Client: The target is a DUF4272 domain-containing protein from Bacteroidota.

Target sequence: MTEEQKIKVREFNNQIIADKNYRFNSWLPVLEDPNMRSLDEIKGRMSVMNALINISFEAPITFIRKWIEKHDLTSHLSNWENEILLKDNDELSDYEINSLRWYLEGLWALMWATKTVPNLDETEWCGENMATFLPDLEENETNEKISQLKELRTDDEVYNMLDLYYRFHWYCVDERIKGVEAKINEGIVYERRKALEWLINKDSDWDDIEMGT

Starting nanobody, numbered sequentially along the chain: QVQLVESGGGLVQAGGSLRLSCAASGLTGGILSMAWFRRAPGKEREFVAAISVFLRITYYADSVKGRFTISRDHAKNTVSLQMNSLRPEDTAVYYCAALAPGDFRSPRAEESYDYWGQGTRVTVSA

This is the structural model for those sequences.
């Protein structure tokens, strides 16, 4: 993308934020060029995130680990997730369980990127119909629902959405620092931004995504 | 405002069946889980069953597993509890509850739930 194109995206998104009566910082930089992950990497990440979320819903870790291994998905796990899979369920902290539960919102962003769902409305939680698009591990379904996905949004579409969520995130952080609750949920914004940051930079590590504002 | 309205309670003989229903309205903030709890005469309210709204995951108290089935009809925004092989010990007021999205809270714990219905009475005669 040219510098001019990046500036136009920033101006467009700042106007969206202003129209919603959120605050924005006009000094926030433009994002770096997209360097998108492959569809295959994204599908693999979606698959392991869906499986791991089940642990936060009391699924046995042993079952989830075996499901991931059976479908040849182990290469898509982060280092932290590999450590989780070595534990027993009763060894998980509330923090670890909560972190996996929040994967719902990151997964929702990846579902948007693969055109599985049409939008990422920042005022709404992930959709209640989410499970209909995902393997049901309780019923021991295969990974077919994710593995059959064929579509990915363009570099420009992902860049625009990440730029918007970066600026939403700044707004959430600024309100929190001022001791006020923002009009949108910081957790939703954070988790969707993190997934989009990972998606747009194929060299990034899920455990080490830069989330500065 | 979120409102939960239970229906389907009544009197039934042991070994019989009932289907409870809970209609939810006013859900502008979304729902993570819906559940059934019950209070028997002289006892504390106890967990019966729950269902995740975002994932198709169900939870059951040991005392009802295999006899009760929780299900959700997304189109009608309702949750149901099919109660089979009823026993006199199942006699209670049954409450529908809903848990809003956010940080982790156990779907089995009474204190996790943000919204409650008024309850519907189930009486199982010997």

Consultant: The structures and binding effects here are model predictions, so experiments might show something different.

Client: Tell me plainly whether R105G helps or harms binding.

Consultant: It harms predicted binding. The binder's R105, in CDR3, has no stable partner on the target, yet with glycine the candidate cannot be placed reliably. The contacts don't explain this, though glycine may loosen the loop. The starting design remains the incumbent.

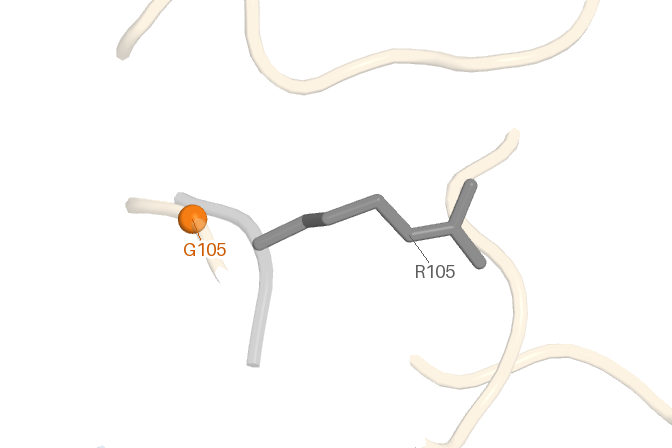
R105G, with no target residue near enough to draw; close-ups show old side chains in gray, new ones in orange and target residues in blue. Each close-up shows one of several predicted models, with close polar atoms joined by dashes; the text counts only contacts that most of the models share.

Client: What do R56G and P101Y together do to affinity?

Consultant: They reduce predicted affinity sharply. In the incumbent, CDR2's R56 forms a salt bridge with target D136, despite lying near the like-charged K145, and CDR3's P101 rests on target W125. The candidate has no dependable pose. Losing the charge pair or replacing a compact, rigid proline with a bulky ring could each be responsible.

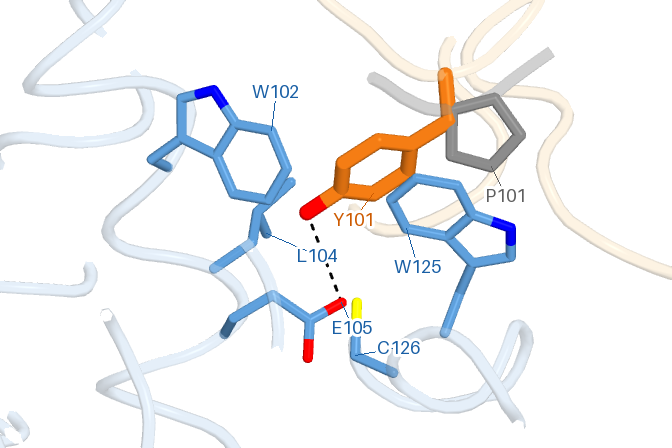
P101Y beside target W102, L104, E105, W125 and C126.

Client: Is the F54Y candidate a stronger binder than the incumbent, or a weaker one?

Consultant: A stronger one, as modelled. This CDR2 ring still lies against target L104, C126, G127 and E128, but tyrosine adds a hydrogen bond to the backbone of C126, and its own backbone bonds with that of target A131. The hydroxyl probably anchors a ring that already fits. Elsewhere, binder I31 and D103 gain hydrogen bonds to target E128 and N98 respectively, and binder L55 meets target N54. This candidate becomes the incumbent.

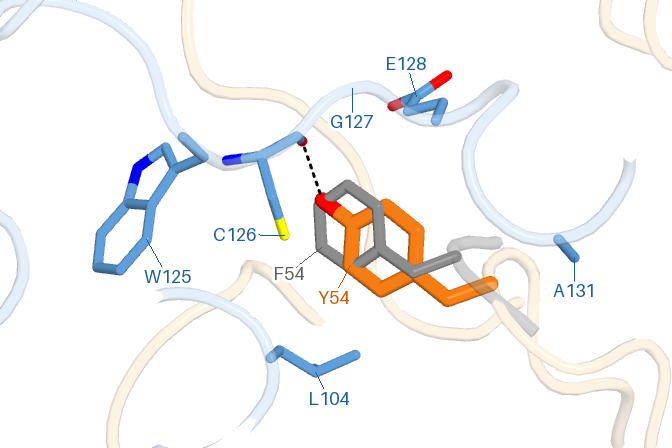
F54Y among target L104, W125, C126, G127, E128 and A131.

Client: Does L32D with R105Y sacrifice binding strength?

Consultant: Yes, a great deal of predicted strength. The binder's L32, in CDR1, leans on target F57, while binder R105 has no lasting contact. With both edits, no convincing complex emerges. A carboxylate is plausibly a poor replacement for leucine beside an aromatic ring, but R105Y may contribute too.

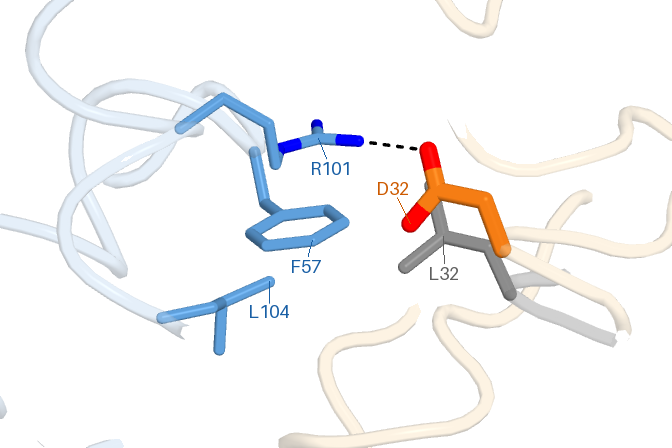
L32D near target F57, R101 and L104.

Client: Is binding worse or better with Y54F and D103T?

Consultant: Much worse in the prediction, with no reliable pose. Y54F removes the hydroxyl that bonds to target C126, and D103T replaces the CDR3 aspartate that hydrogen-bonds to target N98 and W102. The starting design does dock with F54, which points to D103T as the reason the pose is lost.

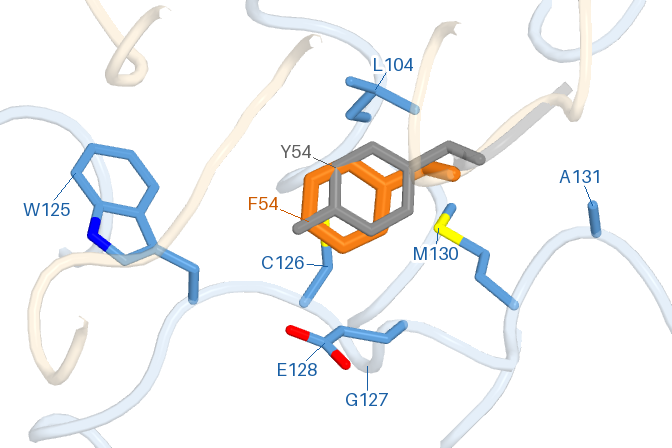
Y54F with target L104, C126, E128, M130 and their neighbours.

Client: Do L55V and S106R help or harm?

Consultant: They help predicted binding. In CDR3, S106 only grazes target E58, whereas arginine reaches target D94 and forms a salt bridge. In CDR2, the smaller V55 keeps leucine's contacts with target N54 and F57 but gives up I53. Binder Y54 also gains contact with target M130. The new charge pair is an appealing explanation, although the edits arrive together and neither can take sole credit. Both carry forward in the new incumbent.

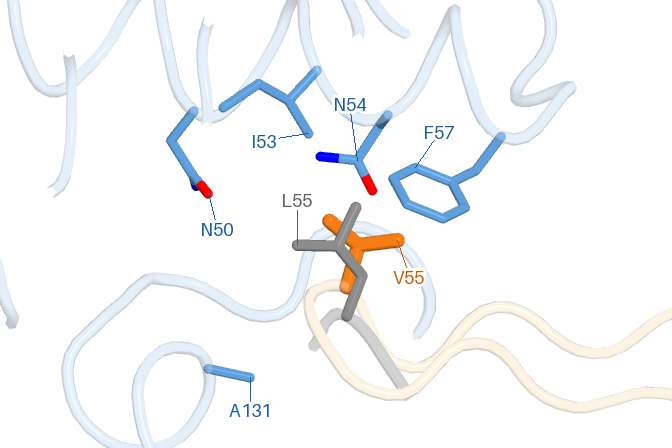
L55V beside target N50, I53, N54, F57 and A131.

Client: What happens to affinity with Y59M and G102Y?

Consultant: Computed affinity falls steeply. CDR2's Y59 lies against target F57 and E58 and hydrogen-bonds to the F57 backbone; methionine keeps only the E58 contact. CDR3's G102 skims target R101, W102 and W125, while tyrosine there settles on W125. Some contacts appear elsewhere, but binder Y54 loses its bond to target C126 and its contact with M130. The added packing apparently cannot repay those losses.

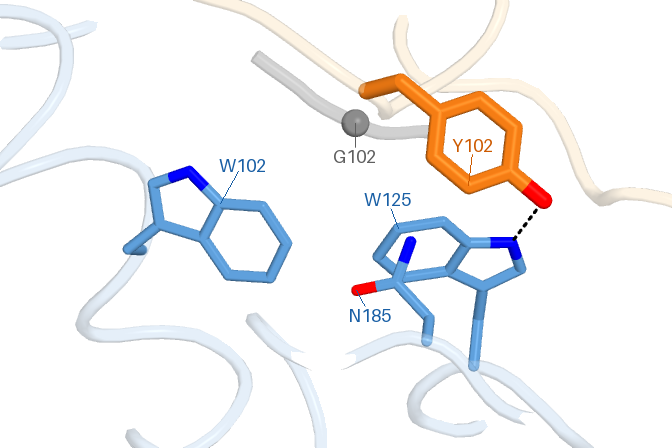
G102Y near target W102, W125 and N185.

Client: Which describes V55L with P101F: stronger than the incumbent, or weaker?

Consultant: Far weaker, by prediction. Leucine at binder position 55 keeps target F57 and trades N54 for I53 and L104. Phenylalanine at binder position 101 adds target W102 and L104 to proline's contact with W125. However, binder I31 loses its bond to target E128, and binder D103 lets go of target N98. The larger side chains may gain local packing by displacing polar contacts.

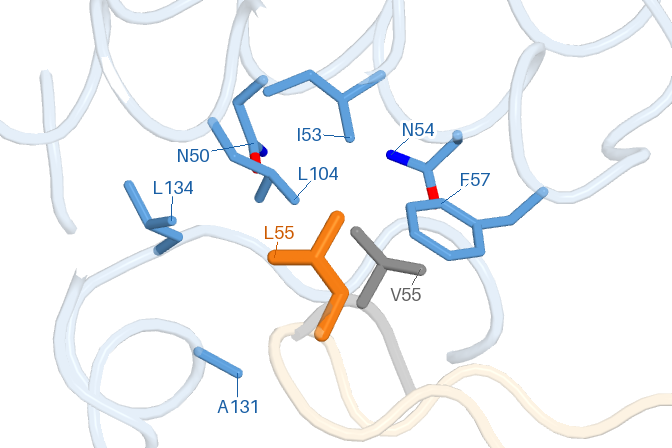
V55L among target I53, N54, F57, L104 and nearby residues.

Client: Does pairing V55L with R105G cost binding strength?

Consultant: Yes, the expected cost is large. Leucine adds contact with target I53, and the previously unengaged binder position 105 gains a backbone hydrogen bond to target R101. But binder D103 again parts from target N98, and binder Y54 from target M130. R105G is unfavorable alone in the starting design, so the loss cannot simply be assigned to leucine.

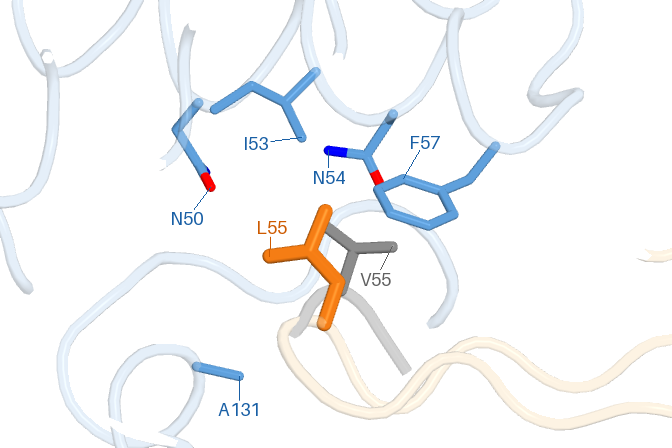
V55L with target N50, I53, N54, F57 and A131.

Client: Is binding better or worse with F104S?

Consultant: Worse, as modelled. The binder's F104, in CDR3, sits against I97, N98 and R101 on a helical part of the target. Serine preserves the backbone hydrogen bond to N98 but loses the packing, and binder D103's bond to N98 goes too. A new backbone bond from binder R105 to target R101 does not compensate, suggesting that this surface needs a broad nonpolar side chain.

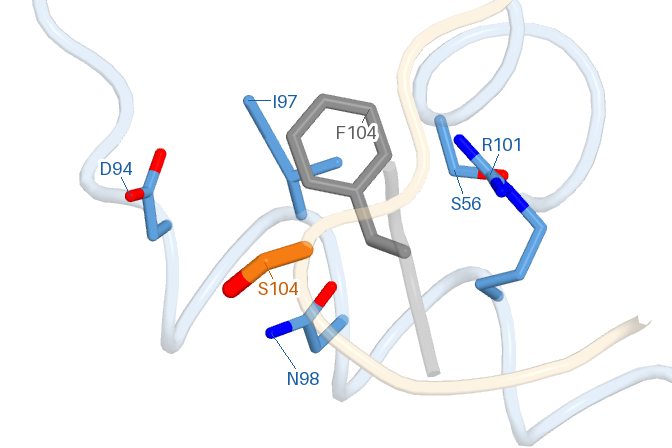
F104S beside target S56, D94, I97, N98 and R101.

Client: Plainly, does V55L with D103N help or harm?

Consultant: It harms predicted binding severely. Leucine keeps target F57 and exchanges N54 for I53. Where the binder's aspartate bonds to target N98 and W102, asparagine merely brushes N98. That lost anchoring is a likely cause, though this candidate cannot separate the edits.

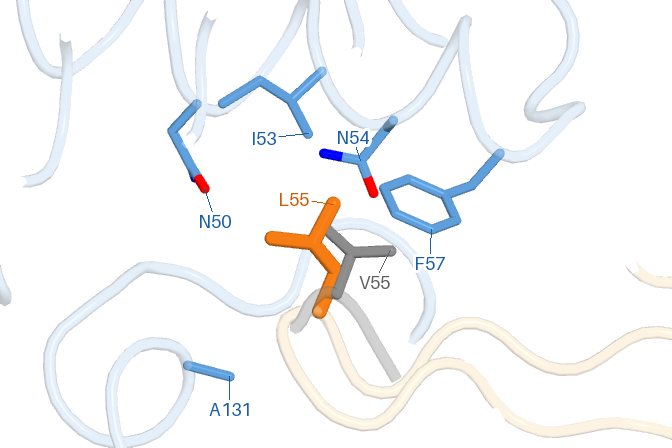
V55L near target N50, I53, N54, F57 and A131.

Client: What does V55D do to affinity?

Consultant: It greatly lowers predicted affinity, leaving no trustworthy pose. The binder's valine nestles against target N54 and F57. Aspartate would probably have to shed water there without a positive partner to offset the cost.

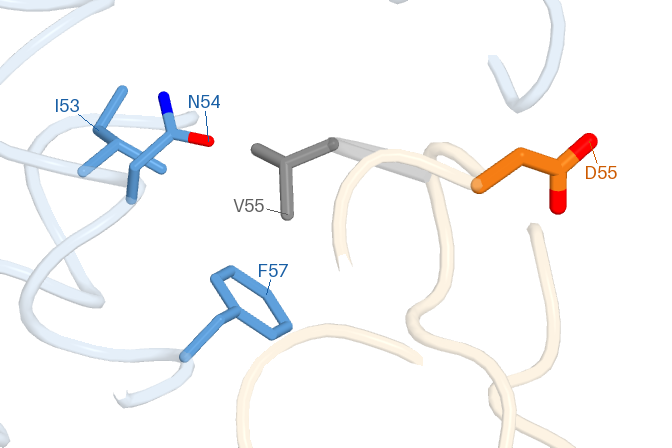
V55D laid onto the incumbent's pose, with target I53, N54 and F57.

Client: Do G30H and S52V make a stronger binder or a weaker one?

Consultant: A weaker one, the predictions say. CDR1's G30 hardly reaches target E128, while histidine rests on target W125. CDR2's position 52 touches target F57 as either serine or valine. Binder I31 loses its backbone bond to target E128, perhaps because replacing the adjacent glycine reshapes the loop, but S52V may share the blame.

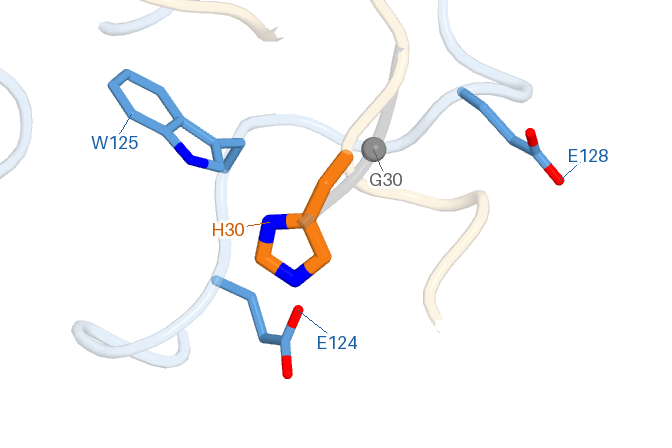
G30H beside target E124, W125 and E128.

Client: Is strength sacrificed with G30F and Y54T?

Consultant: Yes, heavily, in the model. Unlike glycine, the binder's F30 spreads across target W125 through E128. But threonine at binder position 54 only skims target L104 and A131, giving up tyrosine's packing and its bond to C126. Binder F104 also slips off target I97 and R101. A new ring in CDR1 seems unable to stand in for the one in CDR2.

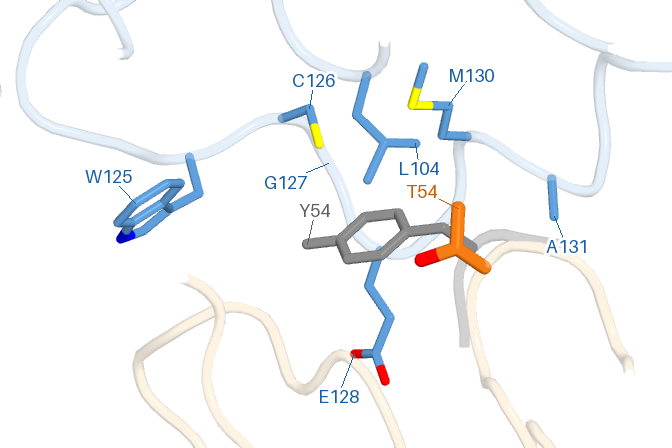
Y54T among target L104, C126, E128, M130, A131 and their neighbours.

Client: Is binding worse or better with D103N alone?

Consultant: Predicted binding is far worse. Here asparagine keeps the hydrogen bonds to target N98 and W102, and the only contact lost is between binder V55 and target N54, so the contacts explain little. Asparagine has nearly the shape of aspartate, which suggests that the negative charge itself matters. That also fits the candidate containing D103T.

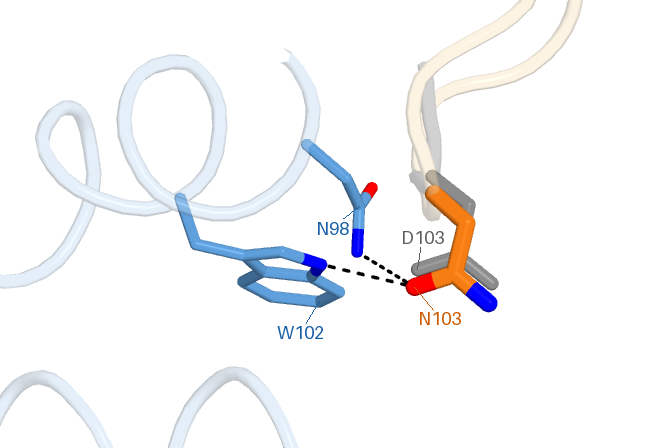
D103N with target N98 and W102.

Client: Does S52D help or harm?

Consultant: It does great harm to modelled binding. The binder's small, neutral S52 sits against target F57, and with aspartate no credible pose is found. As with V55D, the likely problem is a charge pressed against that nonpolar ring.

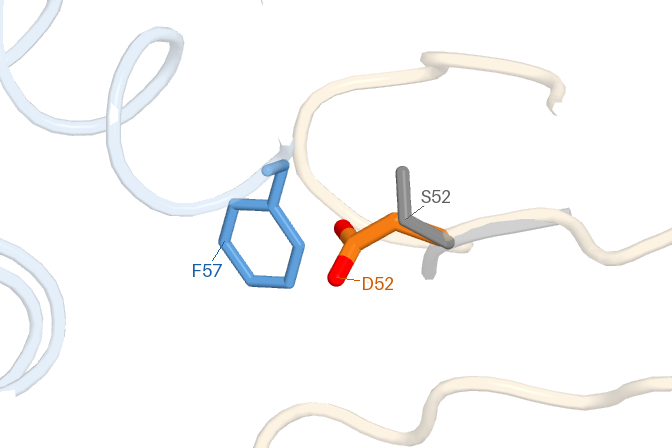
S52D beside target F57.

Client: How does I31F affect affinity?

Consultant: Expected affinity drops a long way. The binder's I31, in CDR1, makes a backbone hydrogen bond to target E128, while phenylalanine scarcely touches that residue. The bulkier side chain presumably shifts the backbone out of bonding position. The incumbent stays.

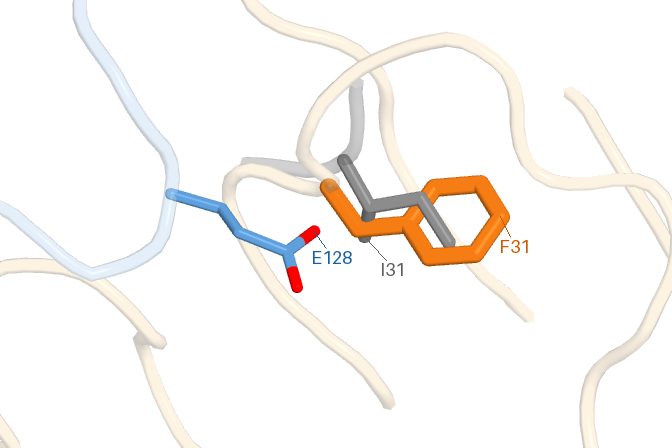
I31F beside target E128.

Client: Which design comes out best overall?

Consultant: The one carrying F54Y, L55V and S106R. It is predicted to bind far better than the starting design, and its interface is modelled with confidence.

Final sequence: QVQLVESGGGLVQAGGSLRLSCAASGLTGGILSMAWFRRAPGKEREFVAAISVYVRITYYADSVKGRFTISRDHAKNTVSLQMNSLRPEDTAVYYCAALAPGDFRRPRAEESYDYWGQGTRVTVSA

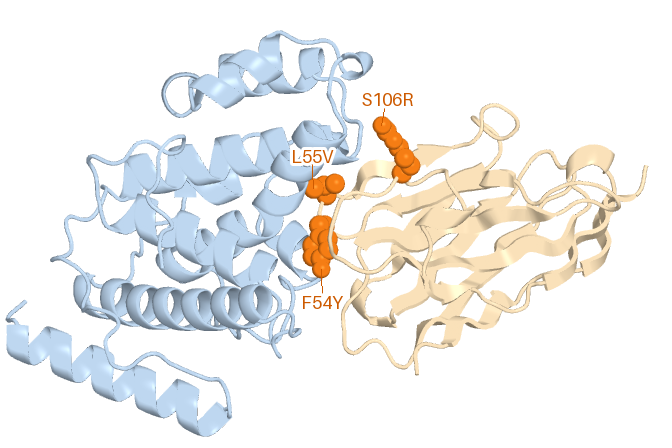
The whole final complex, with the target pale blue, the binder pale orange and side chains that differ from the start as orange spheres.

Client: What does this target want from a binder?

Consultant: The predictions favor tyrosine at binder position 54, with its ring against target L104, E128 and M130 and a hydrogen bond to the C126 backbone. In CDR3, they favor aspartate at 103 facing target N98 and W102, and a large hydrophobic ring at 104 against target I97 and R101. Single edits support each of these choices.

Around target F57, the favored design has uncharged side chains: binder L32, S52, V55, I57 and Y59. Its arginines meet the target's acids, with R106 at D94, R108 at E58 and framework R72 at E128. The support for V55 and R106 comes from a joint edit, and that for I57, R72 and R108 from contacts alone.

The predictions argue against putting aspartate beside target F57, neutralizing binder D103, shrinking binder F104, placing glycine at binder position 105 or disturbing binder I31's backbone bond to target E128. Rings at binder positions 30, 101 and 102 also fare poorly, though always alongside another edit. In these models, extra packing does not pay when established hydrogen bonds are lost with it.